The target was the co-chaperone DjlA N-terminal domain-containing protein from Yoonia.

Target sequence: MIRRIASFLGFDPEKPLRKKAAARVLSAMCHVGKCDGIIAAAEVALISDTIQRLTGRSFAPTEIMQMADQTRPNLEPQDYIAFGTGLRAEEKAVMIHGVLSIAISSGRIFPAEYVFVTTLAHGLGMHGTDFRRMLGLAIADMNARGA

Starting minibinder sequence: SESEEKQKKLLKELEKLDKEIDKYYEQGNKEKYEKALEEFKKVLGKMAKISGIEYTELFDALFKFFDPI

Nothing was measured experimentally: all structures and effects on binding were computed predictions.

## Candidate 1

Together, p.Leu44Lys and p.Glu54Gln were predicted to be strongly deleterious relative to the starting design, the initial reference. Binder Leu44 had grazed target Leu135, Gly136 and Ile139, while binder Glu54 had formed a backbone hydrogen bond with target Gly107 and a salt bridge with target Arg108. The candidate could not be placed reliably on the target. A charge beside a nonpolar surface and removal of the salt bridge were both plausible causes.

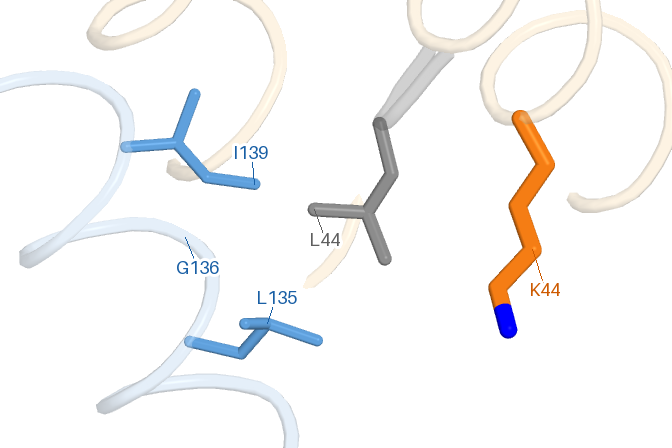
Substitution p.Leu44Lys, overlaid on the earlier design's pose near target Leu135, Gly136 and Ile139, with the old side chain gray, the new one orange and target residues blue. Throughout, dashed lines are the polar contacts of just the one model drawn; a bond that most other predictions lack is treated as absent in the text.

## Candidate 2

With p.Leu58Arg and p.Leu62Ser, the modelled interaction became much weaker. In the binder's third helix, Leu58 had rested against target Phe110, Pro111 and Tyr114, and Leu62 against target Ile109, Tyr114 and Phe131. No dependable bound arrangement emerged for the candidate. Polar side chains probably suited this largely hydrophobic patch poorly, although their individual effects were not separated.

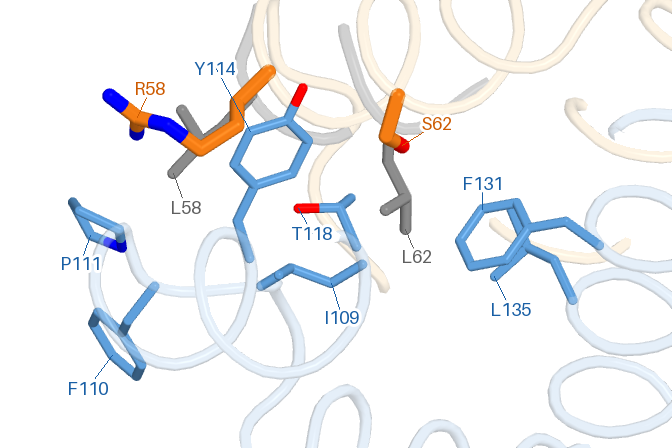
Substitutions p.Leu58Arg and p.Leu62Ser with target Ile109, Phe110, Pro111, Tyr114 and Phe131.

## Candidate 3

The candidate carrying p.Lys19Glu and p.Phe59Met was superior by the score and became the reference. Binder position 19 had no persistent target contact with either side chain. At binder position 59, phenylalanine had touched target Ile109 and Ile139, whereas methionine touched target Ile109 and Leu135. Binder Leu44 also settled against target Leu135 and Ile139, and binder Asp22 gained a salt bridge to target Arg132, though some other contacts lapsed. Flexible methionine may have let the nonpolar surfaces fit more closely, but neither substitution was tested alone.

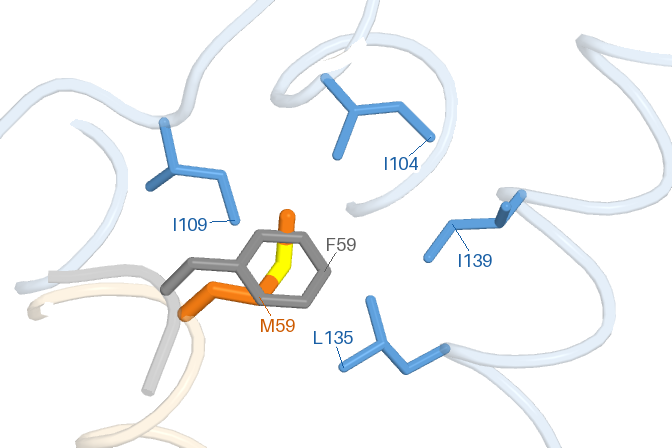
Substitution p.Phe59Met with target Ile104, Ile109, Leu135 and Ile139.

## Candidate 4

Substitution p.Lys8Glu was predicted to be deleterious and was not retained. Lys8, in the binder's first helix, had made no lasting contact with the target, whereas Glu8 formed a salt bridge with target Arg4. Nonpolar contacts were both gained and lost elsewhere. These changes did not explain the outcome, but showed that an added ion pair need not improve a design.

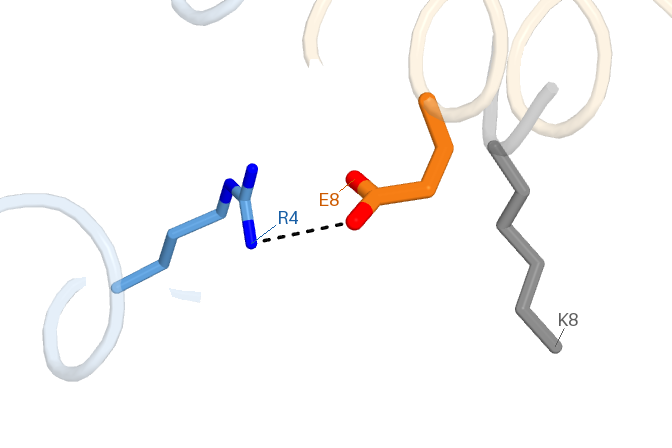
Substitution p.Lys8Glu with target Arg4.

## Candidate 5

After p.Phe65Tyr, the modelled interaction grew weaker. Both rings, in the binder's third helix, lay against target Thr118, so the contacts offered no explanation. One possibility was that the added hydroxyl lost access to water without finding a hydrogen-bond partner.

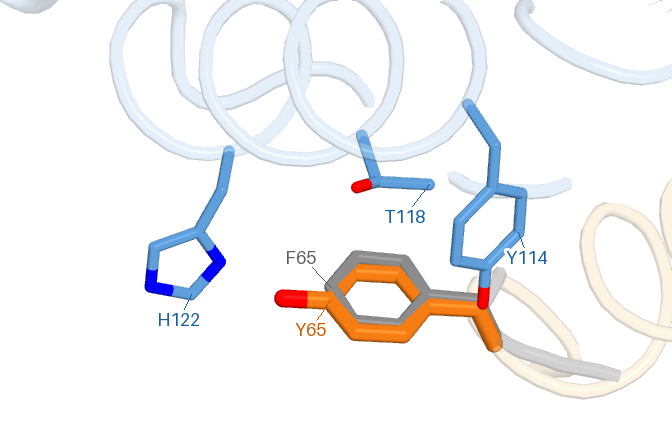
Substitution p.Phe65Tyr with target Tyr114, Thr118 and His122.

## Candidate 6

The p.Met59Glu candidate was far inferior by the score. Binder Met59 had nestled against target Ile109 and Leu135, and with glutamate there the complex could not be modelled with confidence. Burying a carboxylate among aliphatic side chains is costly, which probably explained why this site accepted phenylalanine and methionine but not glutamate.

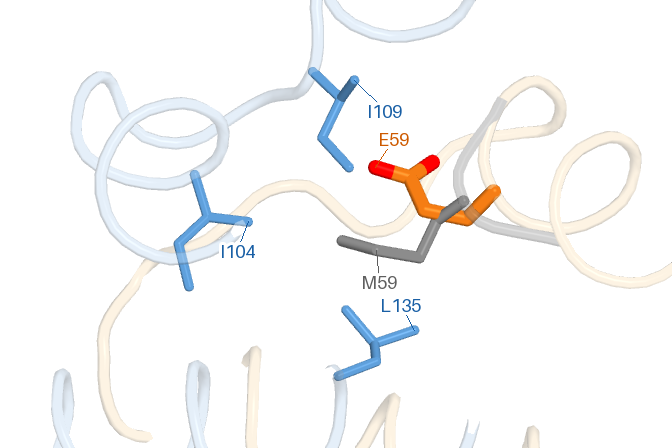
Substitution p.Met59Glu with target Ile104, Ile109 and Leu135.

## Candidate 7

Substitution p.Gln7Met was predicted to be beneficial and was carried into the new reference. Gln7, in the binder's first helix, had contacted target Asn143; methionine kept that contact and also reached target Ala140. Binder Leu11 likewise met target Ala140, and binder Ser51 hydrogen-bonded to the backbone of target Ile139, although binder Leu44 loosened its contacts. A nonpolar side chain of similar length probably covered the small alanine better than the amide had.

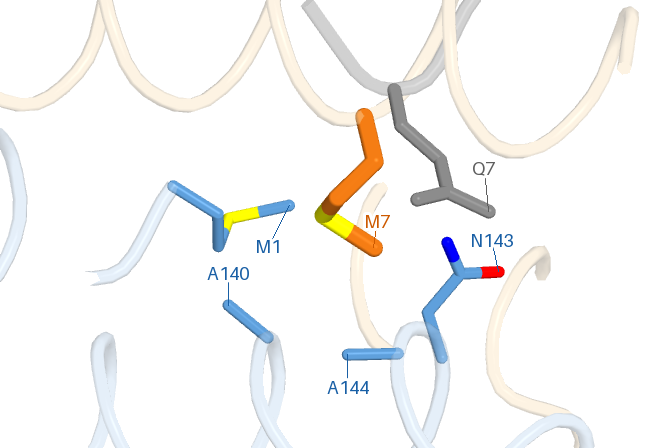
Substitution p.Gln7Met with target Met1, Ala140, Asn143 and Ala144.

## Candidate 8

Combining p.Ser3His with p.Asp22Trp weakened the modelled interaction. Binder position 3 only brushed target Asn143 in either form. Binder Asp22 had formed salt bridges with target Arg132 and Arg133, whereas tryptophan leaned on target Thr129, and binder Asp18 and Ile21 also lost interactions with target Arg132. Reduced charge pairing was the likelier cause, though a contribution from histidine could not be excluded.

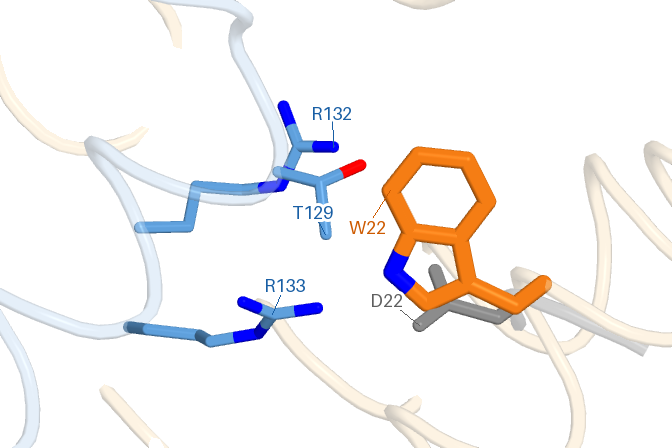
Substitution p.Asp22Trp with target Thr129, Arg132 and Arg133.

## Candidate 9

The pair p.Ile21Met and p.Leu58Phe was markedly inferior by the score. Binder position 21 stayed against target Arg132. At binder position 58, phenylalanine retained target Tyr114 but exchanged target Phe110 and Pro111 for Ile109. A rigid ring may have fitted this surface less well than branched leucine, but the decline could not be assigned to one substitution.

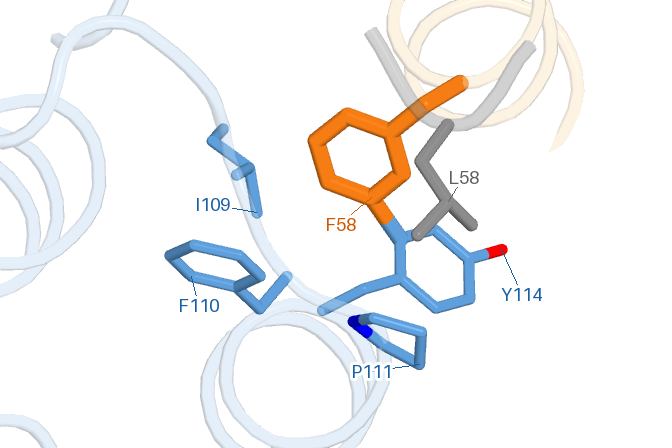
Substitution p.Leu58Phe with target Ile109, Phe110, Pro111 and Tyr114.

## Candidate 10

Jointly, p.Leu14Tyr and p.Ala48Val were predicted to be about neutral, and the reference was unchanged. Binder Leu14 had only skimmed target Gly136; tyrosine contacted target Gly136 and Arg132 and hydrogen-bonded to the latter's backbone. Valine at binder position 48 firmed up a marginal contact with target Ile139. Binder Asp18, however, lost its salt bridge to target Arg133, so gains and losses may have cancelled.

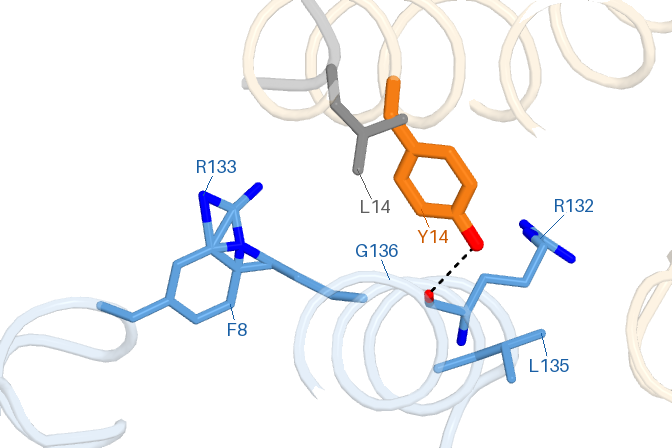
Substitution p.Leu14Tyr with target Phe8, Arg132, Arg133, Leu135 and Gly136.

## Candidate 11

On its own, p.Leu62Ser made the modelled interaction weaker. Binder Leu62 had spanned target Tyr114, Phe131 and Leu135, of which serine reached only Phe131. Binder Asp18 and Asp22 also lost their salt bridges to target Arg132. Serine was probably too small and polar to fill the hydrophobic site, despite new contacts elsewhere.

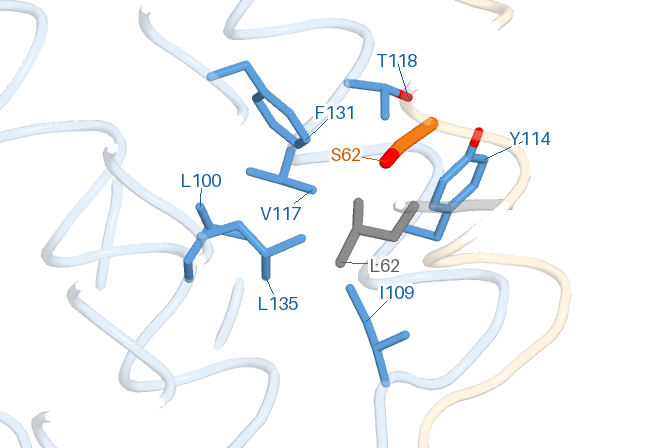
Substitution p.Leu62Ser with target Ile109, Tyr114, Val117, Phe131 and Leu135.

## Candidate 12

Substitutions p.Leu58His and p.Phe65Gly gave a candidate that was inferior by the score. Binder His58 kept target Pro111 and Tyr114 but lost Phe110. Binder Phe65 had covered target Thr118, Ala121, His122 and Phe131, whereas glycine made no stable contact. Loss of the ring, glycine's poor helix propensity and the more polar histidine could each have contributed.

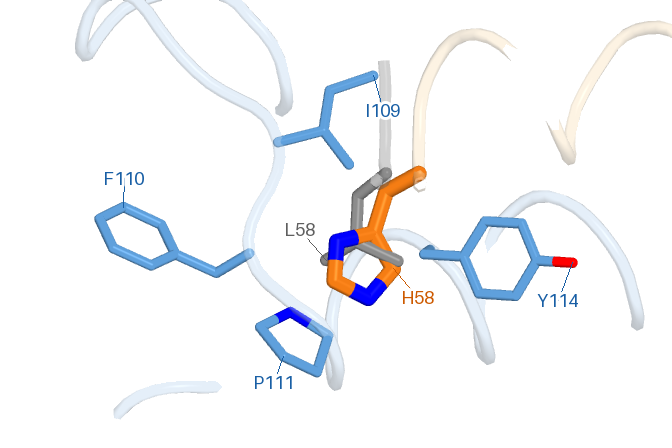
Substitution p.Leu58His with target Ile109, Phe110, Pro111 and Tyr114.

## Candidate 13

In the binder's second helix, p.Leu44Asn with p.Ser51Ala was predicted to be deleterious. Binder Leu44 had lightly touched target Leu135, Gly136 and Ile139, and asparagine remained only in slight contact with Gly136 and Ile139. Binder Ala51 still met target Asn143 but lacked the hydroxyl that had bonded to the backbone of target Ile139. That missing bond was a plausible cause, as was the added polarity at binder position 44.

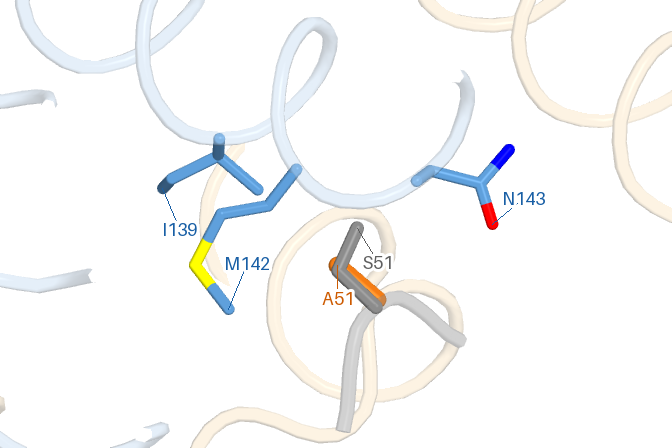
Substitution p.Ser51Ala with target Ile139, Met142 and Asn143.

## Candidate 14

With p.Phe63Ile, the modelled interaction became much stronger, and this candidate became the reference. Phe63, in the binder's third helix, had pressed against target Leu135 and Ile139, whereas isoleucine made only glancing contact with target Arg132 and Leu135. Binder Leu44 now engaged target Leu135, and binder Glu15 took over the salt bridge to target Arg133 from binder Asp18, which met target Thr129. The new side chain's own contacts did not account for the gain; removing a bulky ring may have allowed its neighbours to seat better.

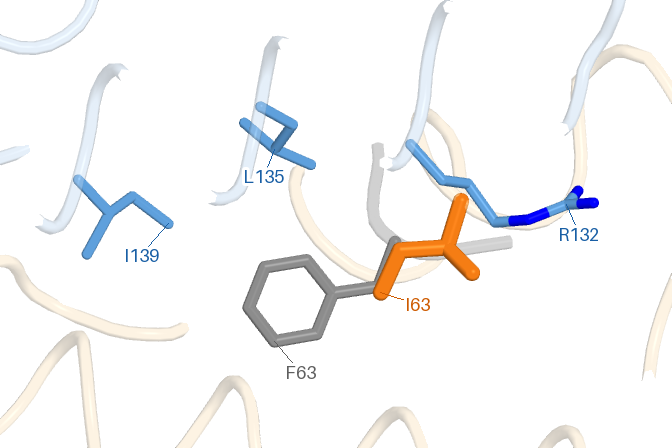
Substitution p.Phe63Ile with target Arg132, Leu135 and Ile139.

## Candidate 15

The combination of p.Leu14Phe and p.Leu58Arg was predicted to be strongly deleterious. Binder position 14 went from slight contact with target Gly136 to fuller contact with target Arg133 and Gly136, while binder Glu15 lost its salt bridge. Binder Arg58 kept leucine's contacts with target Phe110, Pro111 and Tyr114 and hydrogen-bonded to the backbone of target Ile109, but brought its positive charge near target Arg108. Repulsion may have outweighed the added contacts, although the phenylalanine could also have been responsible.

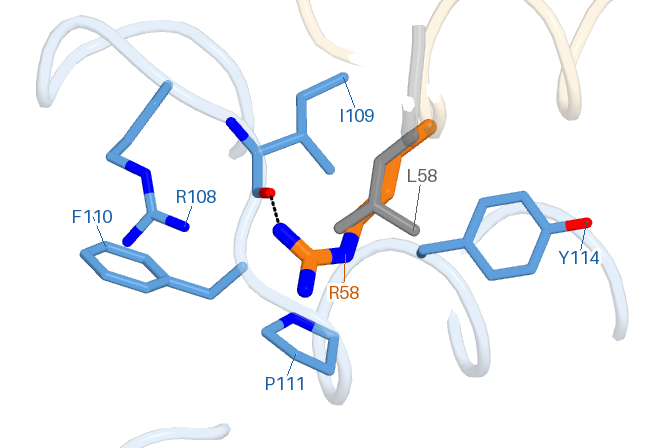
Substitution p.Leu58Arg with target Arg108, Ile109, Phe110, Pro111 and Tyr114.

## Candidate 16

Applied to the current reference, p.Leu58Arg and p.Leu62Ser were far inferior by the score. Binder position 58 lost target Phe110 and Pro111, keeping Tyr114, and binder position 62 lost target Ile109, Tyr114 and Leu135, keeping Phe131. As in candidate 2, poor coverage of the hydrophobic patch was the likely reason. The decline exceeded that for p.Leu62Ser alone, suggesting an added cost from arginine, although the references differed.

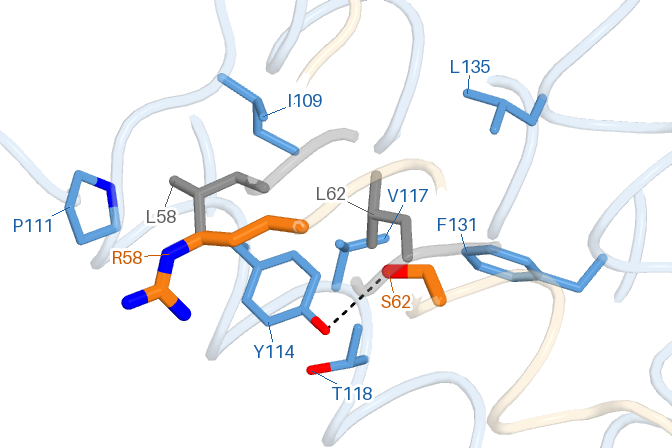
Substitutions p.Leu58Arg and p.Leu62Ser with target Ile109, Pro111, Tyr114, Phe131 and Leu135.

## Final design and predicted preferences

Candidate 14 was the best design overall, carrying p.Gln7Met, p.Lys19Glu, p.Phe59Met and p.Phe63Ile. It was far superior to the starting design by the score, and its interface was predicted with confidence.

Final sequence: SESEEKMKKLLKELEKLDEEIDKYYEQGNKEKYEKALEEFKKVLGKMAKISGIEYTELMDALIKFFDPI

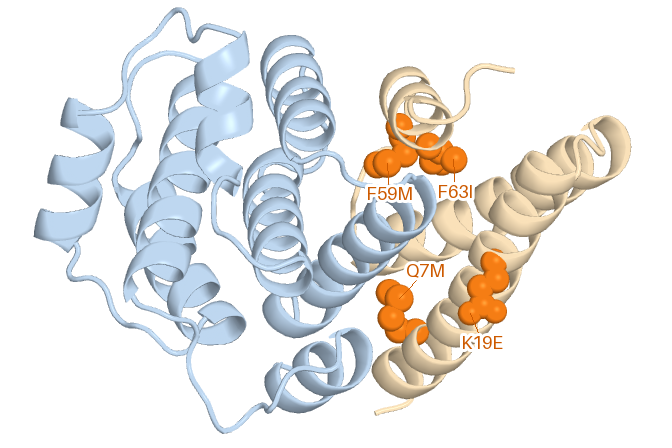
The whole final complex, with the target pale blue, the binder pale orange and side chains that differ from the start as orange spheres.

The predictions favored a hydrophobic face on the binder's third helix, with Leu58, Met59, Leu62 and Phe65 covering the target surface around Ile109, Phe110, Tyr114, Thr118, Phe131 and Leu135. Single substitutions supported this at binder positions 59, 62 and 65, whereas position 58 was only changed in pairs. Fit appeared to matter more than bulk, since isoleucine was much preferred to phenylalanine at binder position 63. Methionine was preferred to glutamine at binder position 7, beside target Ala140 and Asn143.

Around this face, the best model placed binder Leu44 against target Leu135 and Ile139, and binder Ser51 in hydrogen bonds with the target backbone. Acidic binder residues met the target's arginines: Glu15 with Arg133, Asp18 and Asp67 with Arg132, and Glu54 with Arg108. None of these surrounding residues was tested alone.

In the binder, the predictions disfavored glutamate at positions 8 and 59, serine at 62 and tyrosine at 65. Less directly, paired substitutions argued against replacing Leu58, making position 44 polar, or removing the Ser51 hydroxyl or the acids at 22 and 54. Added contacts alone were not a reliable sign of stronger predicted binding.